# A nanobody against an archaeal metal-dependent transcriptional regulator

The nanobody covered a surface of helices, strands and loops on a metal-dependent transcriptional regulator from a Desulfurococcaceae archaeon. Aromatic and aliphatic side chains lay there among glutamates and arginines.

Target sequence: MRTGRMSESIEDYILTVYRLEELCGVAKTSQISKELNLREGTVSKVLKKLRDEGFVILSKYRGVKLSDLGREVAEKILRKHAIIEVFLTDFLGFDKLRAHYLAHKMEHLPDEVVEAIYSKLGKPSLRYHISFVRELSEEDYKQVIPLTKVTPNKCYEVIYLYVELSTVLEKLSKSNCGYPCVVRVEGLGSKGVSVNVSGVEIVFTNQEGESIFVKEVQCGE

Starting nanobody: QVQLVESGGGLVQAGGSLRLSCAASGRDLGFGAMGWFRQAQGKEREFVATIKLRTGSPYYTNSVKGRFTISRDDATNTVYLQMNSLKPEDTAIYYCAAKYLFAGFSPSSEDNYDYWGQGTQVTVSS

This is the structural model for those sequences.
């Protein structure tokens, strides 16, 4: 616990709470445990420390939320991630997926370093560098919808993951969805969204589907 | 594709109150945010308040904390700014702004907002 400096593991807890709260309204300890690949006992101990330090609010029956201070920390890290991602793509020439992966390893850098990078880049717009699949054009940004709102029996390109849920990433990885990642929607219902990816059937829960933003495309042959 | 229509501006005495409304039409903003910026004559447009539409979480600039309350009506796609204890320095054109996808970046940066209203004048007299 160094003064004014937060460890990378603590920042990852705060980010995980942020992402789950953004999607679900609250983060459950079991979800945090799964996302961080840590035992629930370990997660519970760290969460109690974060509460005592003023970063999270714990409720036995309602789960975990960020305090205002915790949210400020999370949003600073997300800003650093976006700046670093732009640096890696636009200045260093990394492709989008590689830059996204590398930015996760670099988002814990001191604020002053990252803000200096941002200034040297000319303070570019950051809103369109949140896409995980490809650079999101202004036209694409305005056309994407959540997977839960699509029309069945049509094809959709996966453009943006609102949050990085491990269950969504695992399902997409098992389907070997390429780049671009195109799915055929077979049905929507109370059990979720049924899709086909190159002959592999996947069911996303409705919560998972709300995190997946897509754009209609022609079904290929 | 999103249209924002502000209402509720006007002239008010210092210490008074006003309630601004912003009605959104067009696409679903359920993963986005709606908020308010203001521009005083001769000054840069500045952030006032934003509410995340999925969670209802509000954000305020420091100078309005405790005096202004942002809220939403889930049924009507309308966001309100209740402005209490108004001061002459609150005089400005108030613009409604909306962001389609709120991805956790700074709500105070106007570059992050996709849609803007025409603005409504608020004048606070001494």
């Amino acid at each position: 616990m160094r003064t004014g400096r937060m460890s990378e593991s603590i920042e990852d807890y705060i980010l995980t709470v942020y992402r789950l709260e953004e999607l679900c309204g609250v983060a459950k300890t079991s979800q945090i445990s799964k996302e961080l690949n840590l035992r629930e006992g370990t997660v519970s101990k760290v969460l109690k420390k974060l509460r005592d330090e003023g970063f999270v609010i714990l409720s036995k029956y309602r789960g975990v939320k960020l305090s205002d201070l915790g949210r400020e920390v999370a949003e600073k890290i997300l800003r650093k991630h976006a700046i670093i991602e732009v640096f890696l793509t636009d200045f260093l020439g990394f492709d989008k997926l590689r830059a996204h992966y590398l930015a996760h390893k670099m988002e814990h850098l001191p604020d002053e370093v990252v803000e200096a990078i941002y200034s040297k880049l000319g303070k570019p717009s950051l809103r369109y560098h949140i896409s995980f699949v490809r650079e999101l054009s202004e036209e694409d940004y305005k056309q994407v919808i959540p997977l839960t709102k699509v029309t069945p029996n049509k094809c959709y390109e996966v453009i943006y993951l609102y949050v990085e849920l491990s269950t969504v990433l695992e399902k997409l990885s098992k389907s070997n969805c390429g780049y671009p990642c195109v799915v055929r929607v077979e049905g929507l219902g109370s059990k979720g969204v049924s899709v086909n990816v190159s002959g592999v059937e996947i069911v996303f829960t409705n919560q998972e589907g709300e995190s997946i933003f897509v754009k209609e495309v022609q079904c290929g042959e | 594709q999103v249209q924002l229509v502000e209402s509720g501006g006007g002239l008010v005495q210092a210490g008074g109150s006003l309630r601004l409304s912003c009605a959104a039409s067009g696409r679903d903003l359920g993963f986005g945010a709606m908020g308010w910026f203001r521009q005083a004559q001769g000054k840069e447009r500045e952030f006032v308040a934003t509410i995340k539409l999925r969670t209802g979480s509000p954000y305020y600039t420091n100078s309005v904390k405790g005096r202004f309350t942002i809220s939403r009506d889930d049924a009507t796609n309308t966001v309100y700014l209740q402005m209490n204890s108004l001061k002459p320095e609150d005089t400005a054109i108030y613009y409604c702004a909306a962001k389609y996808l709120f991805a956790g970046f700074s709500p105070s940066s106007e570059d992050n907002y996709d849609y803007w209203g025409q603005g409504t004048q608020v004048t606070v007299s001494s």

All structures and outcomes came from computational prediction, and none was measured in an experiment. Residues were numbered sequentially along each chain, not by an antibody scheme. Each trial was compared with its parent, the best design up to that point.

## The aromatic patch and the charges around it

Trial 1 changed F to L at position 31 and Y to L at position 100, and predicted affinity was maintained relative to the parent. In CDR1, F31 had rested against target P146, Y162, E210 and F213, of which leucine reached only F213. In CDR3, L100 still lay against target Y141 but lacked tyrosine's hydrogen bond to the backbone of target V144. The pose shifted and binder R54 met target Y162, perhaps compensating. Neither mutation was kept.

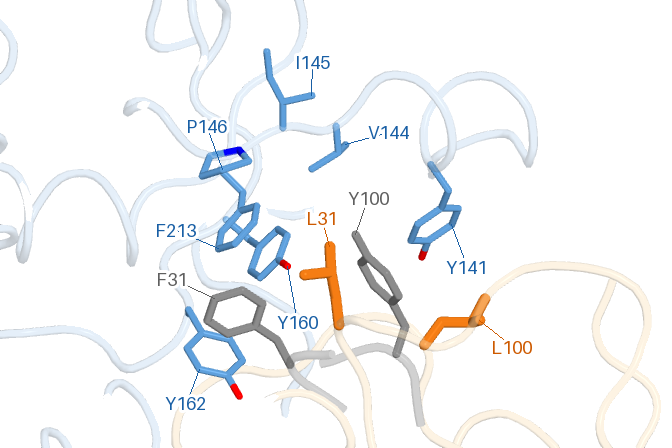
F to L at position 31 and Y to L at position 100, with old side chains gray, new ones orange, and target residues, including Y141, Y162 and F213, blue. Each close-up shows one of several predicted models, with close polar atoms joined by dashes; the description keeps to bonds found in a majority of the models.

Trial 2, D to Q at position 111 with D to M at position 114, weakened predicted affinity. In CDR3, D111 had only grazed target R127, whereas D114 had formed a salt bridge with it and both hydrogen-bonded to and packed against target Y141. The variant could not be placed reliably. Losing the D114 carboxylate seemed the likelier cause, although the mutations were not separated. The parent stayed.

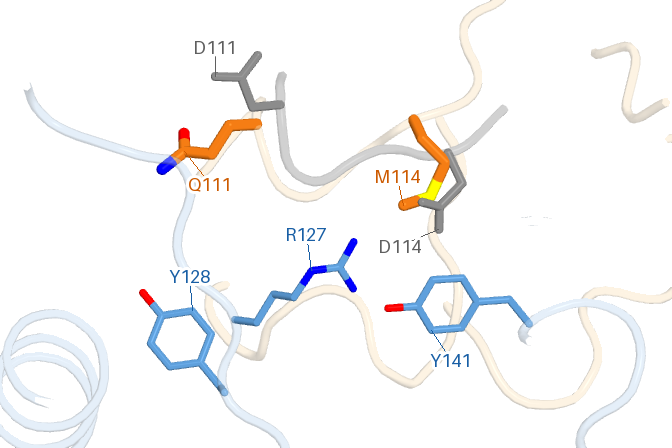
D to Q at position 111 and D to M at position 114, with target R127, Y128 and Y141.

In trial 3, modeling suggested that changing F to G at position 31 and R to H at position 54 cost the binder affinity. R54, in CDR2, had paired with target E210, lain against target L23 and hydrogen-bonded to its backbone. Histidine is shorter and mostly neutral, and glycine offers nothing to replace the F31 ring. Either loss could have mattered, and no dependable pose emerged. Both mutations were dropped.

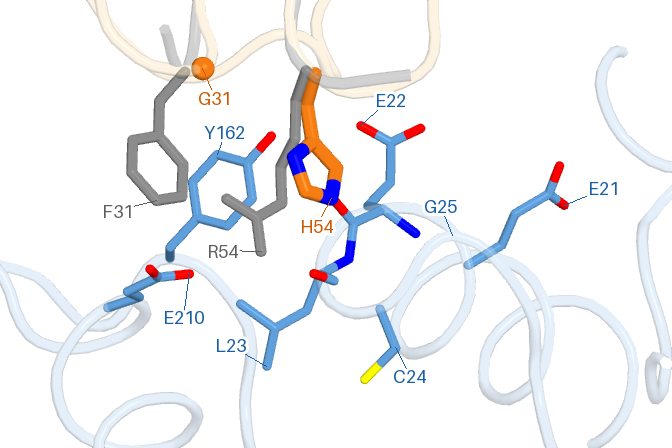
F to G at position 31 and R to H at position 54, overlaid on the parent's pose, with target L23, Y162 and E210.

Trial 4 made one change, F to N at position 31, and the computed outcome for binding was essentially no change. Asparagine retained only the contact with target F213, while the backbone of binder D111 gained a hydrogen bond to target R127. The ring thus appeared dispensable in this parent, which was retained.

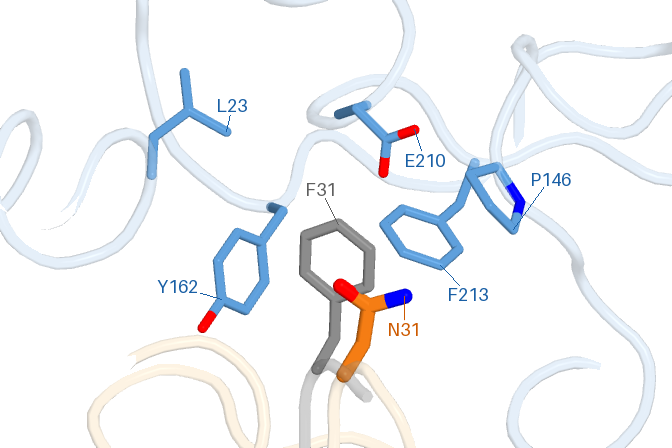
F to N at position 31, with target P146, Y162, E210 and F213.

## The polar rim

In trial 5, predicted affinity for the variant with Y to P at position 59 stayed about the same. Binder Y59 had hydrogen-bonded to target R71 and E75 and leaned on R71. Proline made no lasting contact, and the salt bridge from binder D28 to target K149 also disappeared. The contacts did not explain why these losses were tolerated. The mutation was not carried forward.

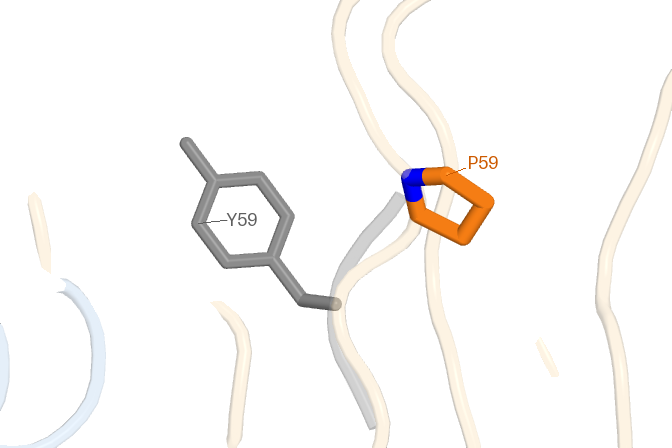
Y to P at position 59, with the parent overlaid on the new pose and no target residue near enough to draw.

Trial 6 modeled D to P at position 28 with P to I at position 107, and the pair appeared to enhance binding. P28 gave up the salt bridge to target K149, and I107, like the proline before it, only brushed target E75. Binder F31 lost contact with target E210, while binder K52 no longer sat near the like charge of target R71. Reduced repulsion or altered loop stiffness might have helped, but neither mutation could be credited alone. This variant became the parent.

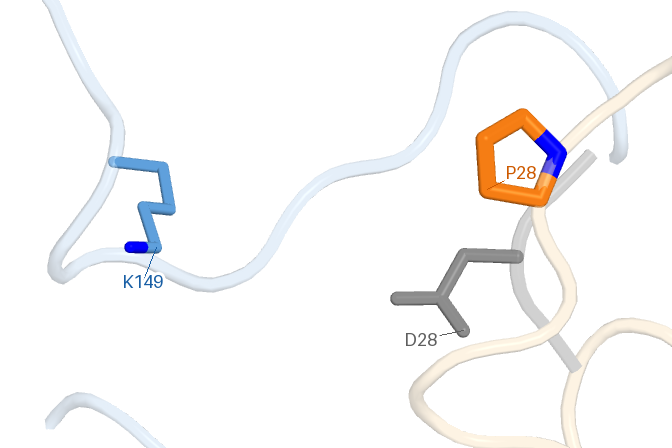
D to P at position 28, with target K149.

## The CDR3 and CDR2 contacts

After trial 7 changed A to G at position 103, computed affinity remained level with the parent's. The alanine methyl had sat against target Y160, whereas glycine just skimmed target S131. New contacts, from the backbone of binder Q1 to target E138 and from binder S106 to target E75, may have offset that loss. Alanine was kept.

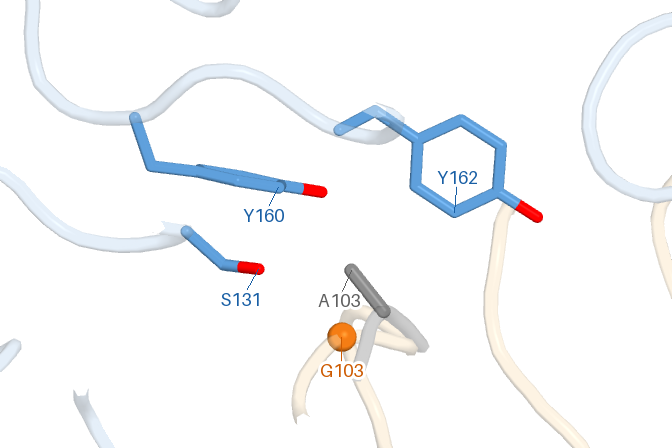
A to G at position 103, with target S131, Y160 and Y162.

Trial 8, R to V at position 54, lowered predicted affinity. Arginine had hydrogen-bonded to the backbone of target L23 and lain along target E210 in a salt bridge. Valine's short, nonpolar side chain can supply neither polar interaction, and the variant had no reliable pose. This suggested that the site favored a long, positive side chain, consistent with trial 3. R54 stayed.

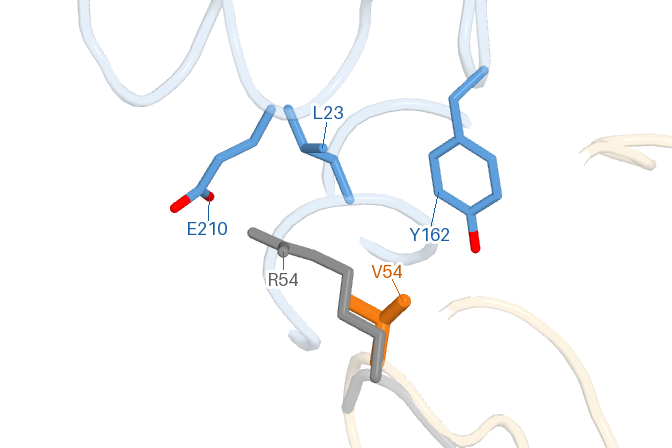
R to V at position 54, overlaid on the parent's pose, with target L23, Y162 and E210.

In trial 9, modeling indicated that, with N to Y at position 112, the binder gained affinity. Asparagine had made glancing contact with target R127, and tyrosine found no stable partner. Binder F31 and A103 lost their respective contacts with target P146 and Y160, and binder K52 again approached target R71. None of this accounted for the gain, which may have been an indirect effect on CDR3. The variant became the parent.

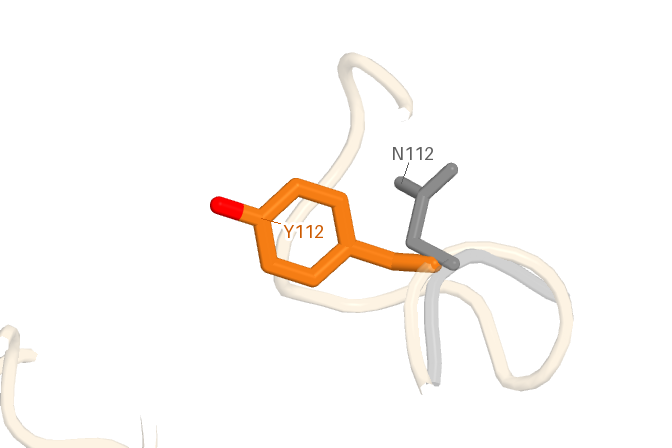
N to Y at position 112, with the parent overlaid on the new pose and no target residue within drawing range.

## The CDR1 and CDR2 surfaces

Trial 10 changed G to Y at position 32, and the predicted outcome was a large decline in binding. Glycine had made no persistent target contact, and the variant could not be positioned with confidence. A bulky ring may have crowded the interface, or the loop may have needed glycine's backbone freedom. The mutation was discarded.

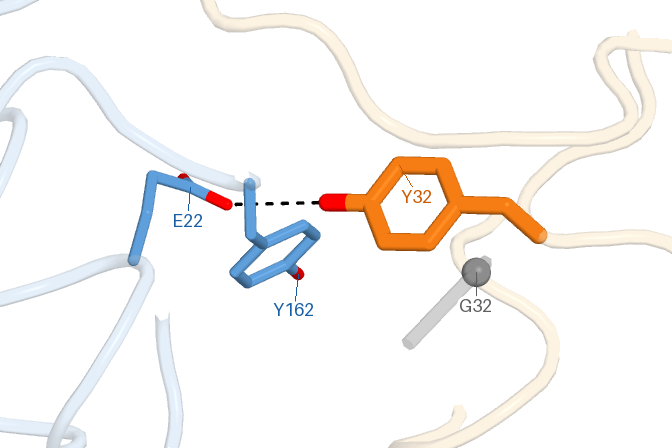
G to Y at position 32, with target E22 and Y162.

For trial 11, G to I at position 30 with S to N at position 57, predicted affinity went up sharply. Neither original residue had engaged the target consistently. I30 now packed against target Y141 and hydrogen-bonded to it through the binder backbone. N57 settled against target G25 and hydrogen-bonded to its backbone, a natural partner for an amide. Binder F31 also gained contact with target Y141 and binder F102 with target Y128, while binder L101 left target F213. Both new anchors plausibly contributed, in unknown shares, and both were carried forward.

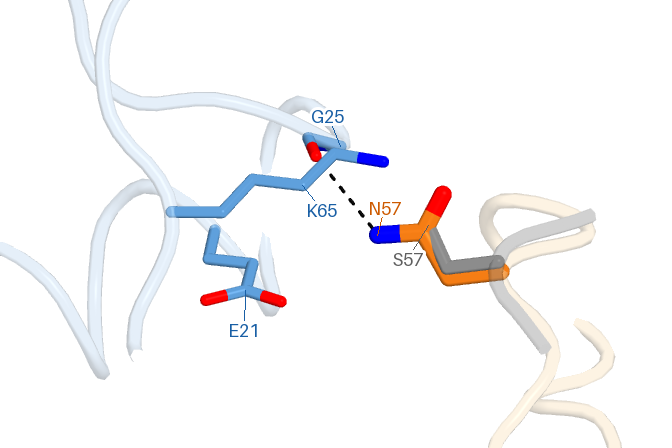
S to N at position 57, with target E21, G25 and K65.

Trial 12 modeled F to Y at position 31, which appeared to leave binding unaffected. In this parent, F31 touched target L136, Y141, Y160, Y162 and F213. Tyrosine kept only F213, and binder I30 lost its hold on target Y141. The contacts left this tolerance unexplained, and the parent stayed.

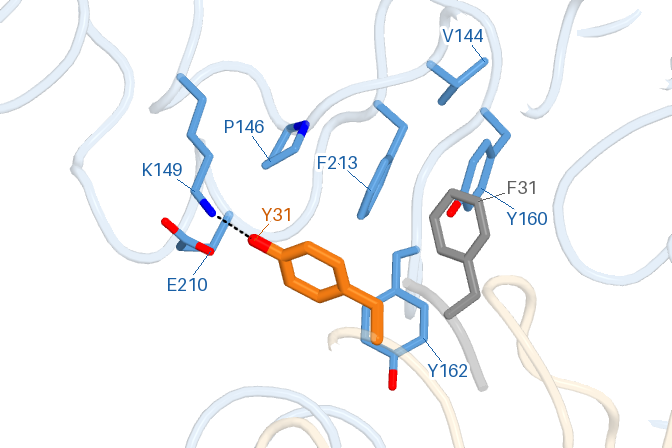
F to Y at position 31, with target Y160, Y162 and F213.

Following R to W at position 27 and Y to P at position 59 in trial 13, predicted affinity fell far below the parent's. R27 had formed a salt bridge with target E138, whereas tryptophan lay against target L136 and Y141. Proline removed the hydrogen bonds from binder Y59 to target E21 and R71. The pose shifted, adding contacts for binder F31 and F102 but costing I30 and T55 their packing and R54 its hydrogen bond. Trial 5 cast suspicion on the tryptophan, but it had tested proline in a different parent. Neither mutation was kept.

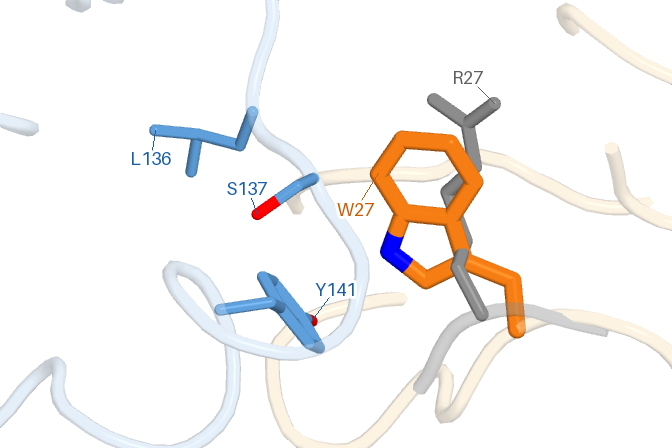
R to W at position 27, with the parent overlaid on the new pose, beside target L136, S137 and Y141.

Trial 14, F to N at position 31 with T to G at position 55, greatly weakened predicted affinity. N31 retained only target Y162, and G55 lost threonine's contact with target G25. Hydrogen bonds from binder I30, N57 and Y59 to target Y141, G25 and E21, respectively, also vanished. Since asparagine had been tolerated in trial 4, glycine may have loosened CDR2, or the ring may have mattered more in this parent. The parent stayed.

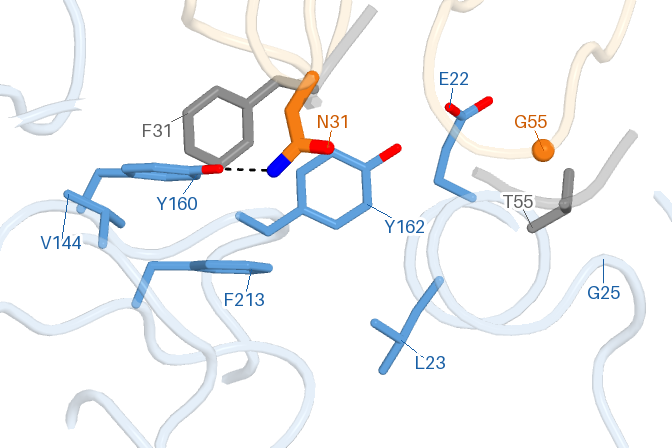
F to N at position 31 and T to G at position 55, with target G25, Y160, Y162 and F213.

## The whole interface

The best design came from trial 11, with a confidently modeled interface and far better predicted binding than the start. It carried D to P at position 28, G to I at position 30, S to N at position 57, P to I at position 107 and N to Y at position 112.

Final nanobody: QVQLVESGGGLVQAGGSLRLSCAASGRPLIFGAMGWFRQAQGKEREFVATIKLRTGNPYYTNSVKGRFTISRDDATNTVYLQMNSLKPEDTAIYYCAAKYLFAGFSISSEDYYDYWGQGTQVTVSS

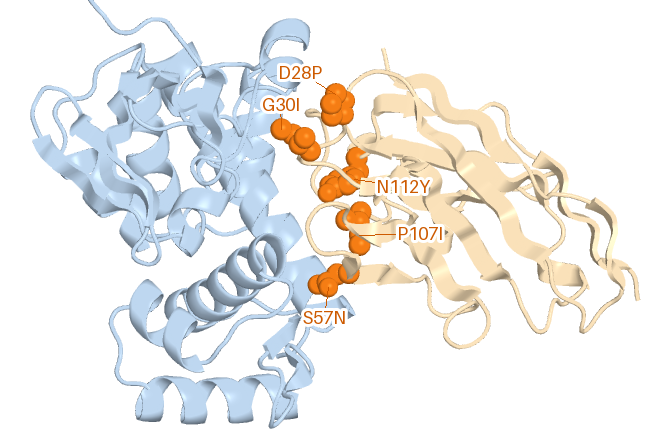
The final complex, with the target pale blue, the binder pale orange and side chains that differ from the start as orange spheres.

The predictions favored a binder that surrounded target Y141 with hydrophobic side chains, here I30, F31, Y100 and L101, and met target G25 with small polar ones, T55 and N57. Binder F102 lay against target R127 and Y128, and binder F105 covered a patch including target L78, A82 and I130, although neither was varied. Proline at 28 with isoleucine at 107, and tyrosine at 112, were also favored, for less clear reasons.

Among the charge pairs, the strongest case was for binder R54 facing target E210. Binder D114 opposite target R127 and binder R27 opposite target E138 were supported only by paired mutations. The predictions argued against removing these charges, putting a bulky ring at position 32, or trimming positions 31 and 55 together.